# Nanobody substitutions against a DUF7734 protein

The target is a DUF7734 domain-containing protein from Cyanophyceae.

Target sequence: MRALPWPLALERYSQDHPQEVLRVEVESEGESDLVLIYRGYSSSLRRPTPPDPEAAVIPPQARFLQLERLAAPYHPERSRVLAVYRNWGELTAWLAQEGIPVTE

Starting nanobody, numbered sequentially along the chain: EVQLVESGGGLVKPGGSLRLSCAASGRTSSLKLMAWFRQAPGKEREFVSAIILPDIAYYADSVKGRFTISRDNAKNSLYLQMNSLRAEDTAVYYCAASTNPKYVTAEGYYDYWGQGTLVTVSS

All structures and binding effects described here are computed, and none is measured.

## CDR2 and CDR1 at the target's tyrosines

What does I56A do in the binder's CDR2?

Prediction: It is expected to help. The isoleucine lies against target V21, Y38 and Y74, while alanine gives up V21 and still touches both tyrosines. A methyl group may fit beside these rings more easily than a branched side chain. This candidate becomes the parent sequence, on which further substitutions are made.

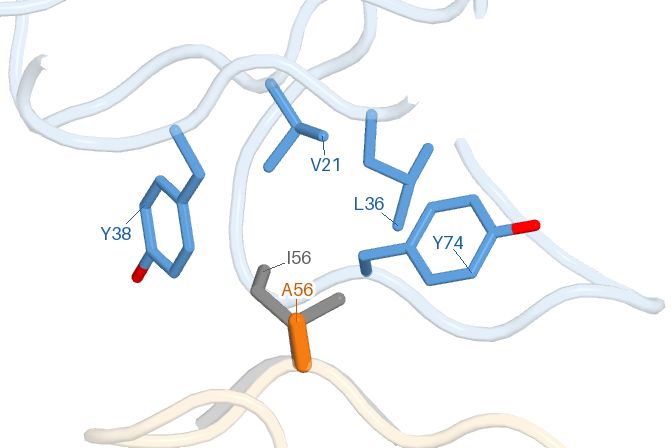
I56A, with the old side chain in gray, the new one in orange, and target V21, L36, Y38 and Y74 in blue. Throughout, dashed lines are the polar contacts of just the one model drawn; some don't hold up in repeat predictions, and the text doesn't count them.

How does K32S in CDR1 fare?

Prediction: Predicted binding is weaker, and the parent sequence keeps K32. Lysine rests against target Y41, whereas serine makes no lasting contact. Lysine's long hydrocarbon stem can lie along an aromatic ring, which serine is probably too short to reach.

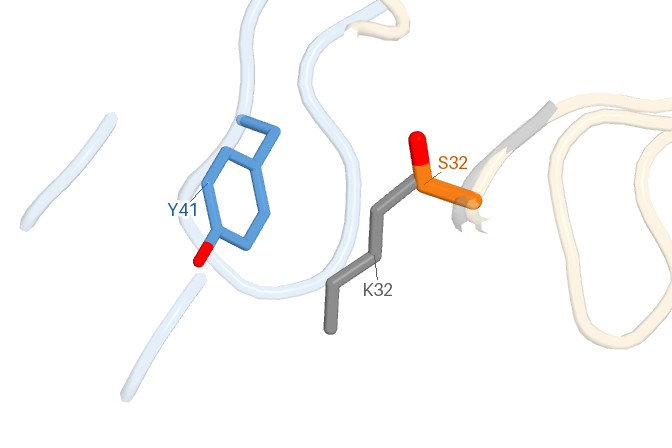
K32S beside target Y41.

## Around target L45

What follows from V104Q in CDR3?

Prediction: It is expected to hurt badly, so V104 stays. The valine pairs its backbone with that of target S44 and leans on target L45. With glutamine, the binder cannot be placed reliably. A longer, polar side chain probably suits the leucine poorly and may unsettle the backbone pairing.

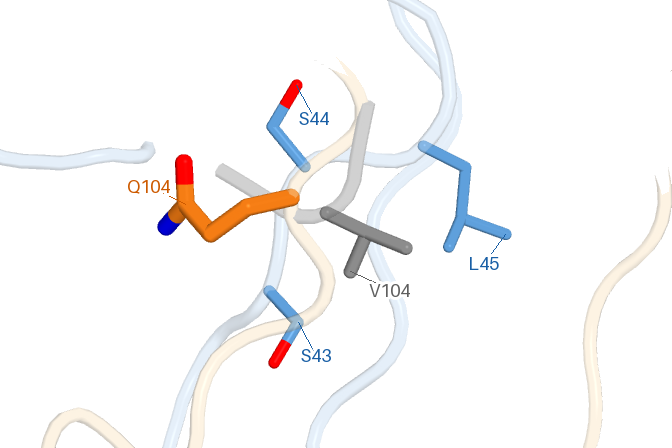
V104Q overlaid on the parent's pose, with target S43, S44 and L45.

What happens with T105Y+E107L, further along CDR3?

Prediction: Predicted binding is much weaker, and neither substitution is kept. In the parent sequence, T105 hydrogen-bonds to the backbone of target R47, and E107 grazes target P48. The candidate has no dependable bound structure. Replacing a small hydrogen-bonding residue with a large ring could be the cause, but the two effects cannot be separated.

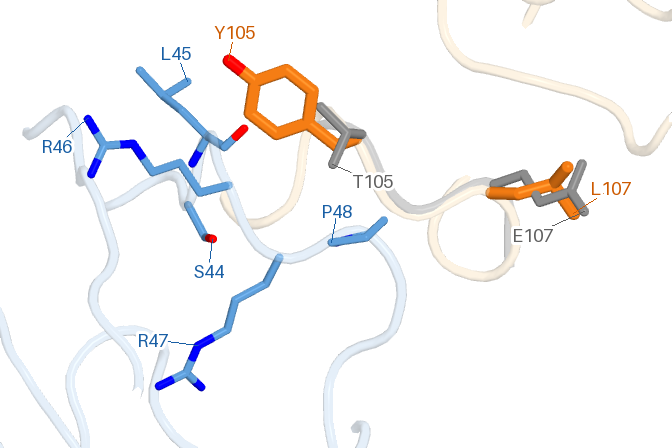
T105Y+E107L overlaid on the parent's pose, along target S44 to P48.

How does the binder respond to Y58V in CDR2?

Prediction: Predicted binding is stronger, and Y58V joins the parent sequence. Both tyrosine and valine contact target L45, so the contacts alone do not explain the gain. A compact aliphatic group may sit more comfortably against the leucine.

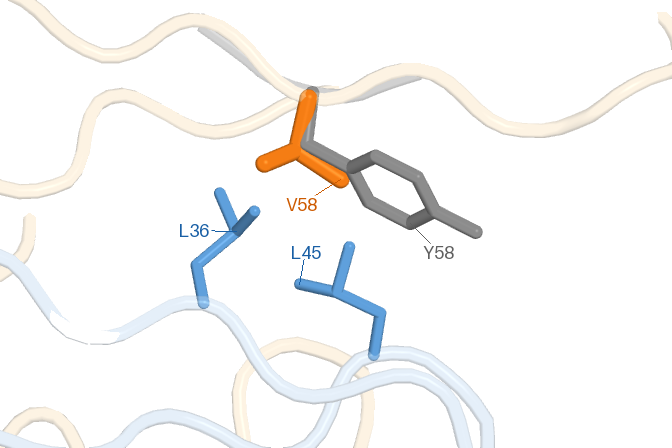
Y58V near target L36 and L45.

## The CDR2 and CDR3 contact patches

What is the effect of D55V+K102N?

Prediction: The pair is expected to hurt greatly and is dropped. Binder D55 hydrogen-bonds to target Y38 and touches P73. Binder K102 pairs with the backbone of target S44, bonds to the backbones of target P53 and A55, and lies against target V57. No reliable complex emerges for the candidate, and disruption at either site could be responsible.

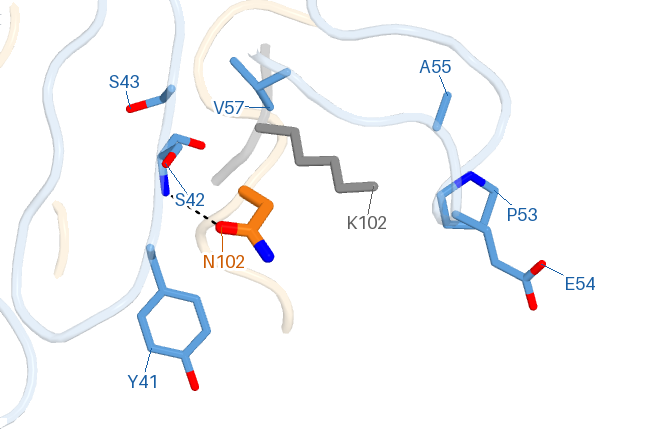
K102N among target S42, S43, P53, A55 and V57.

What about A56I+K102R?

Prediction: This candidate has weaker predicted binding and is set aside. Isoleucine regains target V21. Arginine preserves the contacts with target S44, A55 and V57 but loses the hydrogen bond to target P53. Since isoleucine already ranks below alanine at position 56, the decline cannot be pinned on arginine.

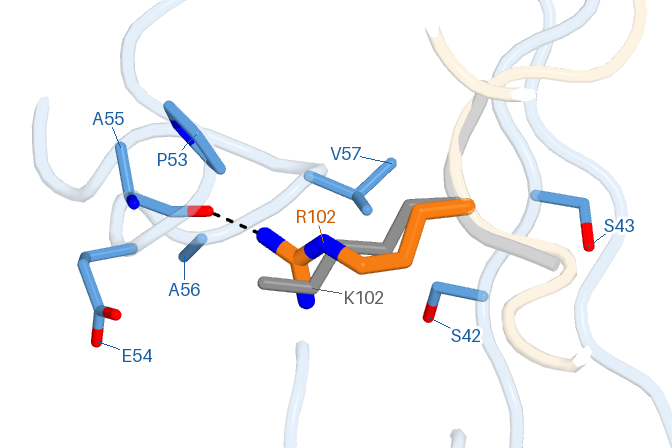
K102R near target S43, P53, A55 and V57.

What does D55Y do in CDR2?

Prediction: Predicted binding is far weaker, so D55 remains. Tyrosine keeps the contact with target P73 and adds a backbone hydrogen bond to target Y74, while binder I52 comes against target Y38. However, the aspartate's hydrogen bond to Y38 disappears. A carboxylate is a good partner for a tyrosine hydroxyl, and the new contacts apparently do not make up for it.

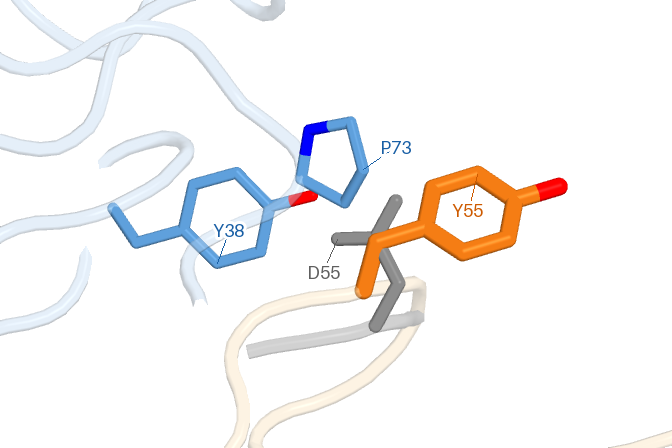
D55Y beside target Y38 and P73.

How does V58W compare with the parent sequence?

Prediction: It is expected to hurt severely, and V58 is retained. Tryptophan contacts target Y38 instead of L45, and binder Y103 loses target R47. The large ring seems to shift the binder's seating, consistent with valine also outranking tyrosine here.

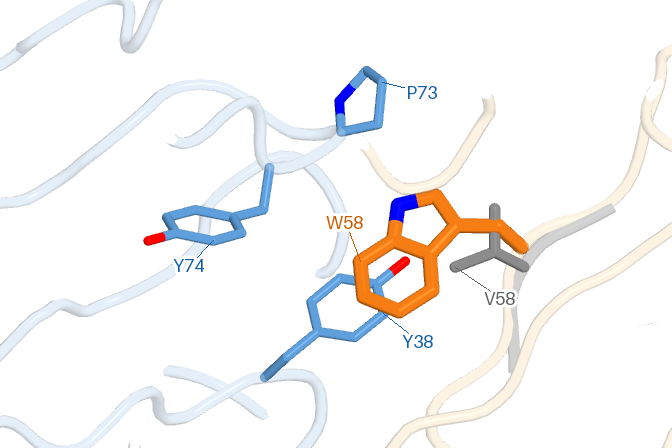
V58W with the old binder overlaid on the new pose, near target Y38, P73 and Y74.

## The target's proline-rich loop and adjoining strand

What comes of Y103N in CDR3?

Prediction: Predicted binding is weaker, and the tyrosine stays. It spreads across target S44, R47, P50 and P51, whereas asparagine only brushes S44 and P48. Aromatic rings pack well against prolines, and a small amide probably cannot cover the same surface.

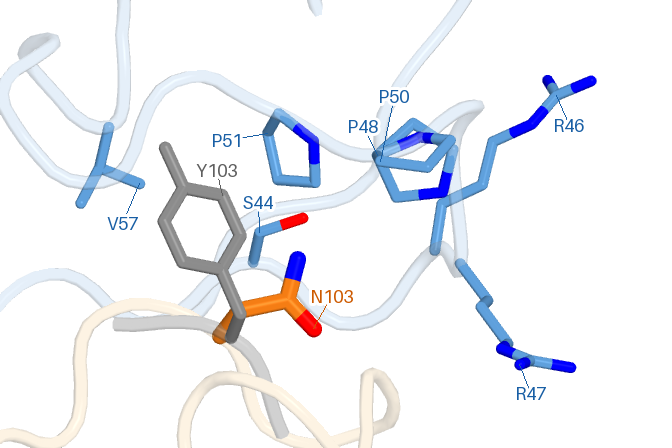
Y103N among target S44, R47, P48, P50 and P51.

How does P101Y+A106I fare?

Prediction: The combination is expected to hurt a great deal and is not carried forward. Binder residue 101 still touches target Y41 and bonds through its backbone to S43, while binder residue 106 moves from target P48 to P50. Elsewhere, binder K32 loses target Y41, and binder Y103 loses target R47 and P50. Added bulk at either position may displace these neighbours.

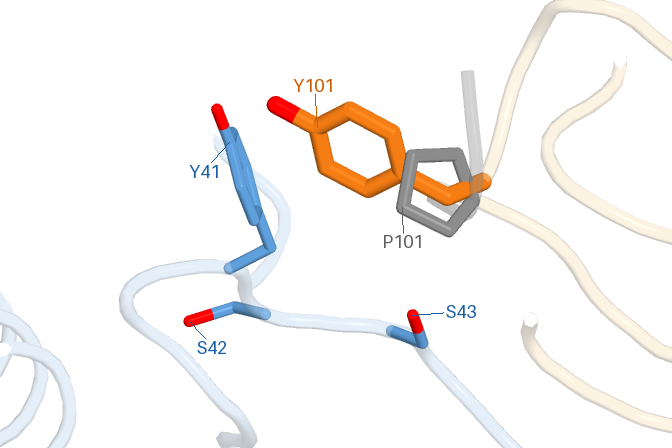
P101Y beside target Y41, S42 and S43.

What happens with L53W+V104Q?

Prediction: Much weaker binding is predicted, leaving the parent sequence unchanged. Beforehand, binder L53 only skims target Y38, while binder V104 engages target S44 and L45. Afterwards, the binder has no well-defined placement. V104Q does this by itself, so the candidate says little about tryptophan at 53.

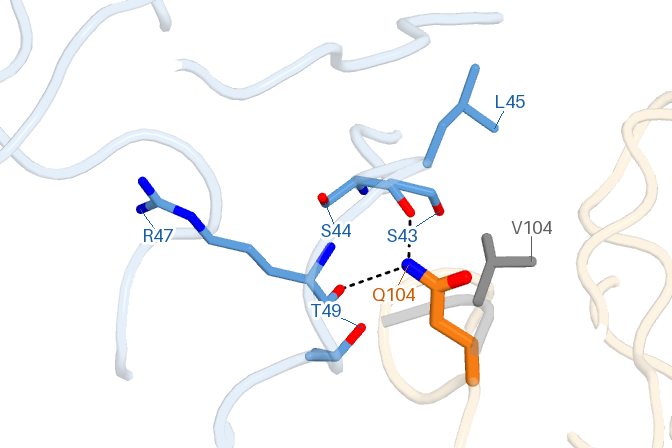
V104Q near target S43, S44, L45, R47 and T49.

What does P54T+Y109N do across CDR2 and CDR3?

Prediction: It is expected to help, and both substitutions enter the parent sequence. Binder P54 lies against target Y38 and R39, while threonine only grazes R39. Binder Y109 contacts target P50 and P53 and bonds to the latter's backbone, while asparagine just brushes target T49. Binder K102 also loses its bond to target A55.

In exchange, binder L53 settles against target Y38, R39 and Y41. Removing the rigid proline may let CDR2 seat this leucine better, although neither substitution is tested alone.

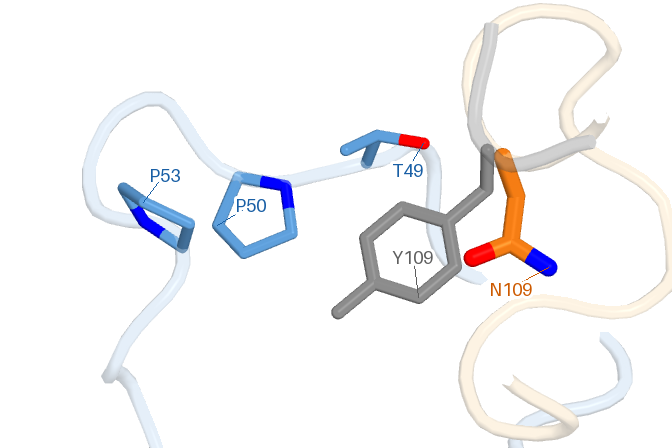
Y109N near target T49, P50 and P53.

How does Y103N behave in this new parent sequence?

Prediction: Here predicted binding is far weaker, and Y103 is again kept. The ring now contacts target S44, R47, T49, P50 and V57, and with asparagine no trustworthy complex is obtained. With binder Y109 gone, Y103 may bear more of the load on this target loop.

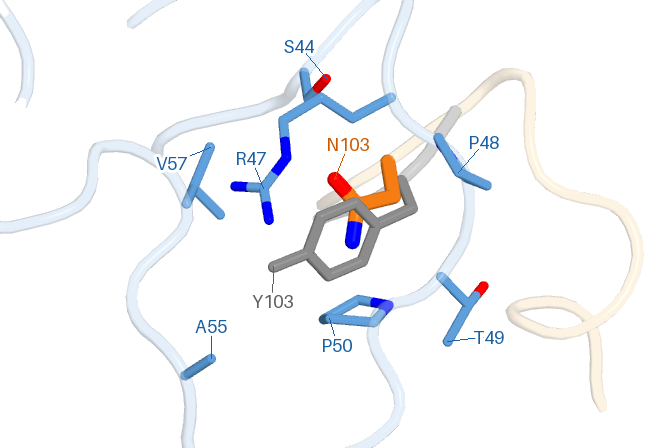
Y103N overlaid on the parent's pose, with target S44, R47, T49, P50 and V57.

## CDR2 between target Y38 and Y74

What is the effect of A57R?

Prediction: Predicted binding is essentially unchanged, and the parent sequence keeps A57. Alanine lightly touches target Y74 and P76. Arginine forms a backbone hydrogen bond with target Y74 and rests on H75. These extra contacts bring no net gain, perhaps because ordering a long, flexible side chain has a cost.

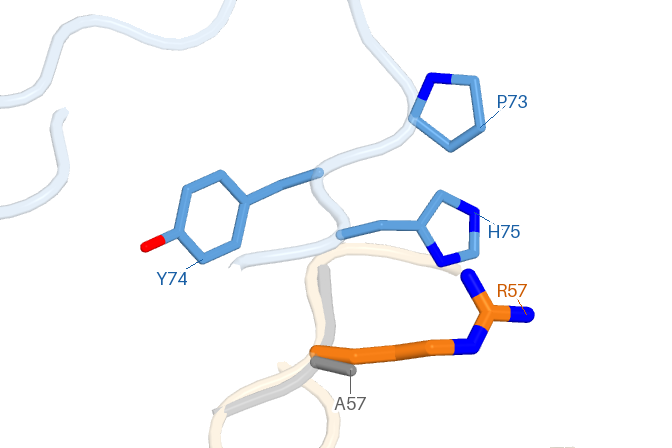
A57R alongside target P73, Y74 and H75.

What follows from D55L?

Prediction: It is expected to hurt sharply and is not adopted. Leucine still touches target Y38 but loses the aspartate's hydrogen bond to it, along with the contact to target P73. The two side chains branch similarly, which suggests that the polar end is what matters.

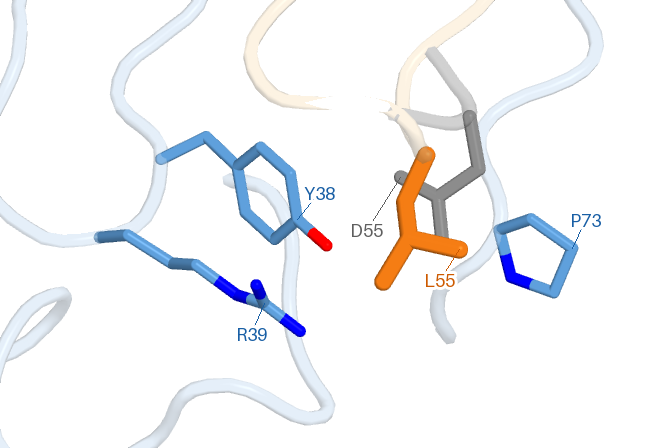
D55L near target Y38, R39 and P73.

How does the binder respond to D55P+A56V?

Prediction: Weaker binding is predicted, so D55 and A56 stay. Proline touches target Y38 and gains a backbone bond with Y74, but lacks the Y38 hydrogen bond and the P73 contact. Valine reaches target Y74 as well as Y38, and binder L53 loses target R39. The result fits a preference for aspartate at 55 and a small residue at 56, without showing which counts more.

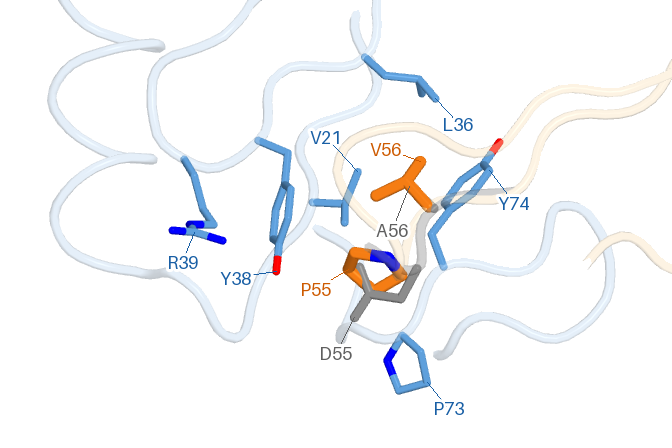
D55P+A56V among target Y38, R39, P73 and Y74.

## CDR3 along target Y41 to S44

What comes of N100S+P101H?

Prediction: Stronger binding is predicted, and the pair joins the parent sequence. Binder residue 100 has no persistent target contact in either form. Histidine keeps the proline's contacts with target Y41 and S43, and also touches target S42 and hydrogen-bonds to its backbone. Binder T54 gains a hydrogen bond to target R39. A ring that can both pack and donate a hydrogen bond plausibly suits this strand, though S100 may contribute by shaping the loop.

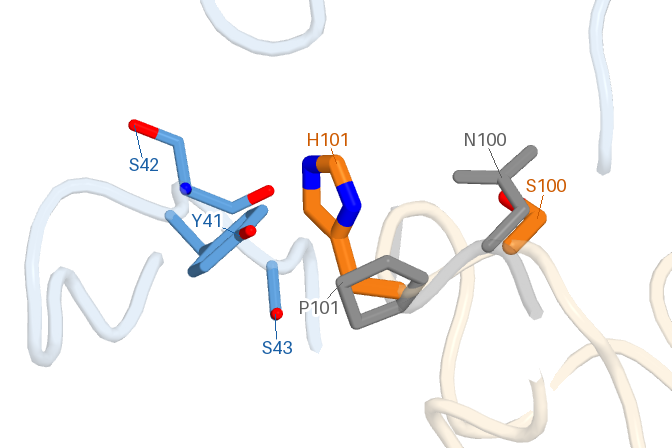
N100S+P101H beside target Y41, S42 and S43.

What does K102V do?

Prediction: It is expected to hurt heavily, and K102 remains. Lysine pairs with the backbone of target S44 and lies against target V57, while the valine candidate has no reliable placement. Valine could in principle make the same backbone bond, so lysine's reach or charge probably matters too.

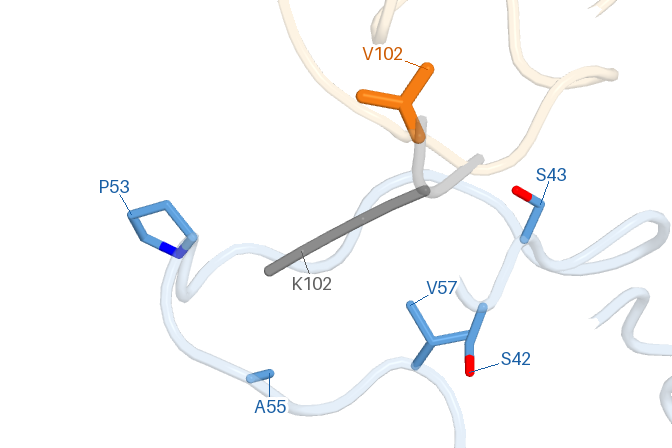
K102V overlaid on the parent's pose, with target S42, S43, P53, A55 and V57.

## The whole interface

The best design of the series carries P54T+I56A+Y58V+N100S+P101H+Y109N. Its predicted binding is far stronger than that of the starting nanobody, and its interface is modelled with confidence.

Final sequence: EVQLVESGGGLVKPGGSLRLSCAASGRTSSLKLMAWFRQAPGKEREFVSAIILTDAAVYADSVKGRFTISRDNAKNSLYLQMNSLRAEDTAVYYCAASTSHKYVTAEGNYDYWGQGTLVTVSS

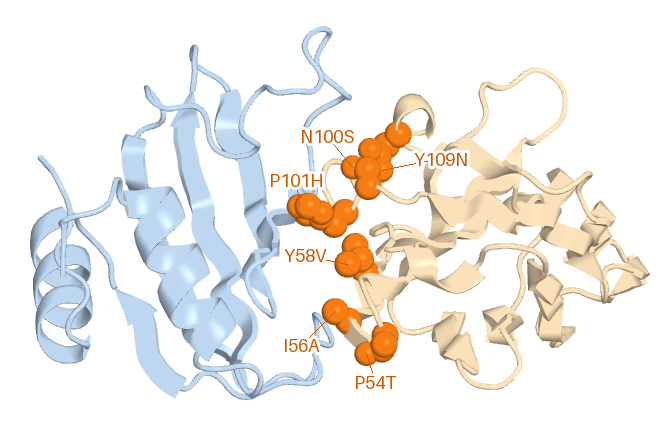
The final complex, with the target in pale blue, the binder in pale orange and side chains that differ from the start as orange spheres.

The predictions favor a CDR3 that runs along the target's Y41 to S44 strand, anchored by backbone hydrogen bonds from binder positions 101, 102 and 104. They favor a long lysine at 102 reaching target V57, an aromatic ring at 103 covering the proline-rich loop, and a compact, nonpolar valine at 104 against target L45. Histidine at 101 is favored together with serine at 100, and the small T105 and A106 complete this stretch of the binder.

In CDR2, the predictions favor aspartate at 55 to hydrogen-bond with target Y38, alanine at 56 beside that ring, and valine at 58 against target L45. Binder L53 covers target Y38, R39 and Y41 once P54T+Y109N is present, while position 57 accepts alanine or arginine. In CDR1, lysine at 32 supplies the reach to target Y41.

The changes to avoid, by these predictions, are large rings at binder position 58, hydrophobic replacements for D55, glutamine at 104, and shorter side chains at 32, 102 or 103. Added bulk at 105 to 107 is also suspect, though it appears only in paired substitutions.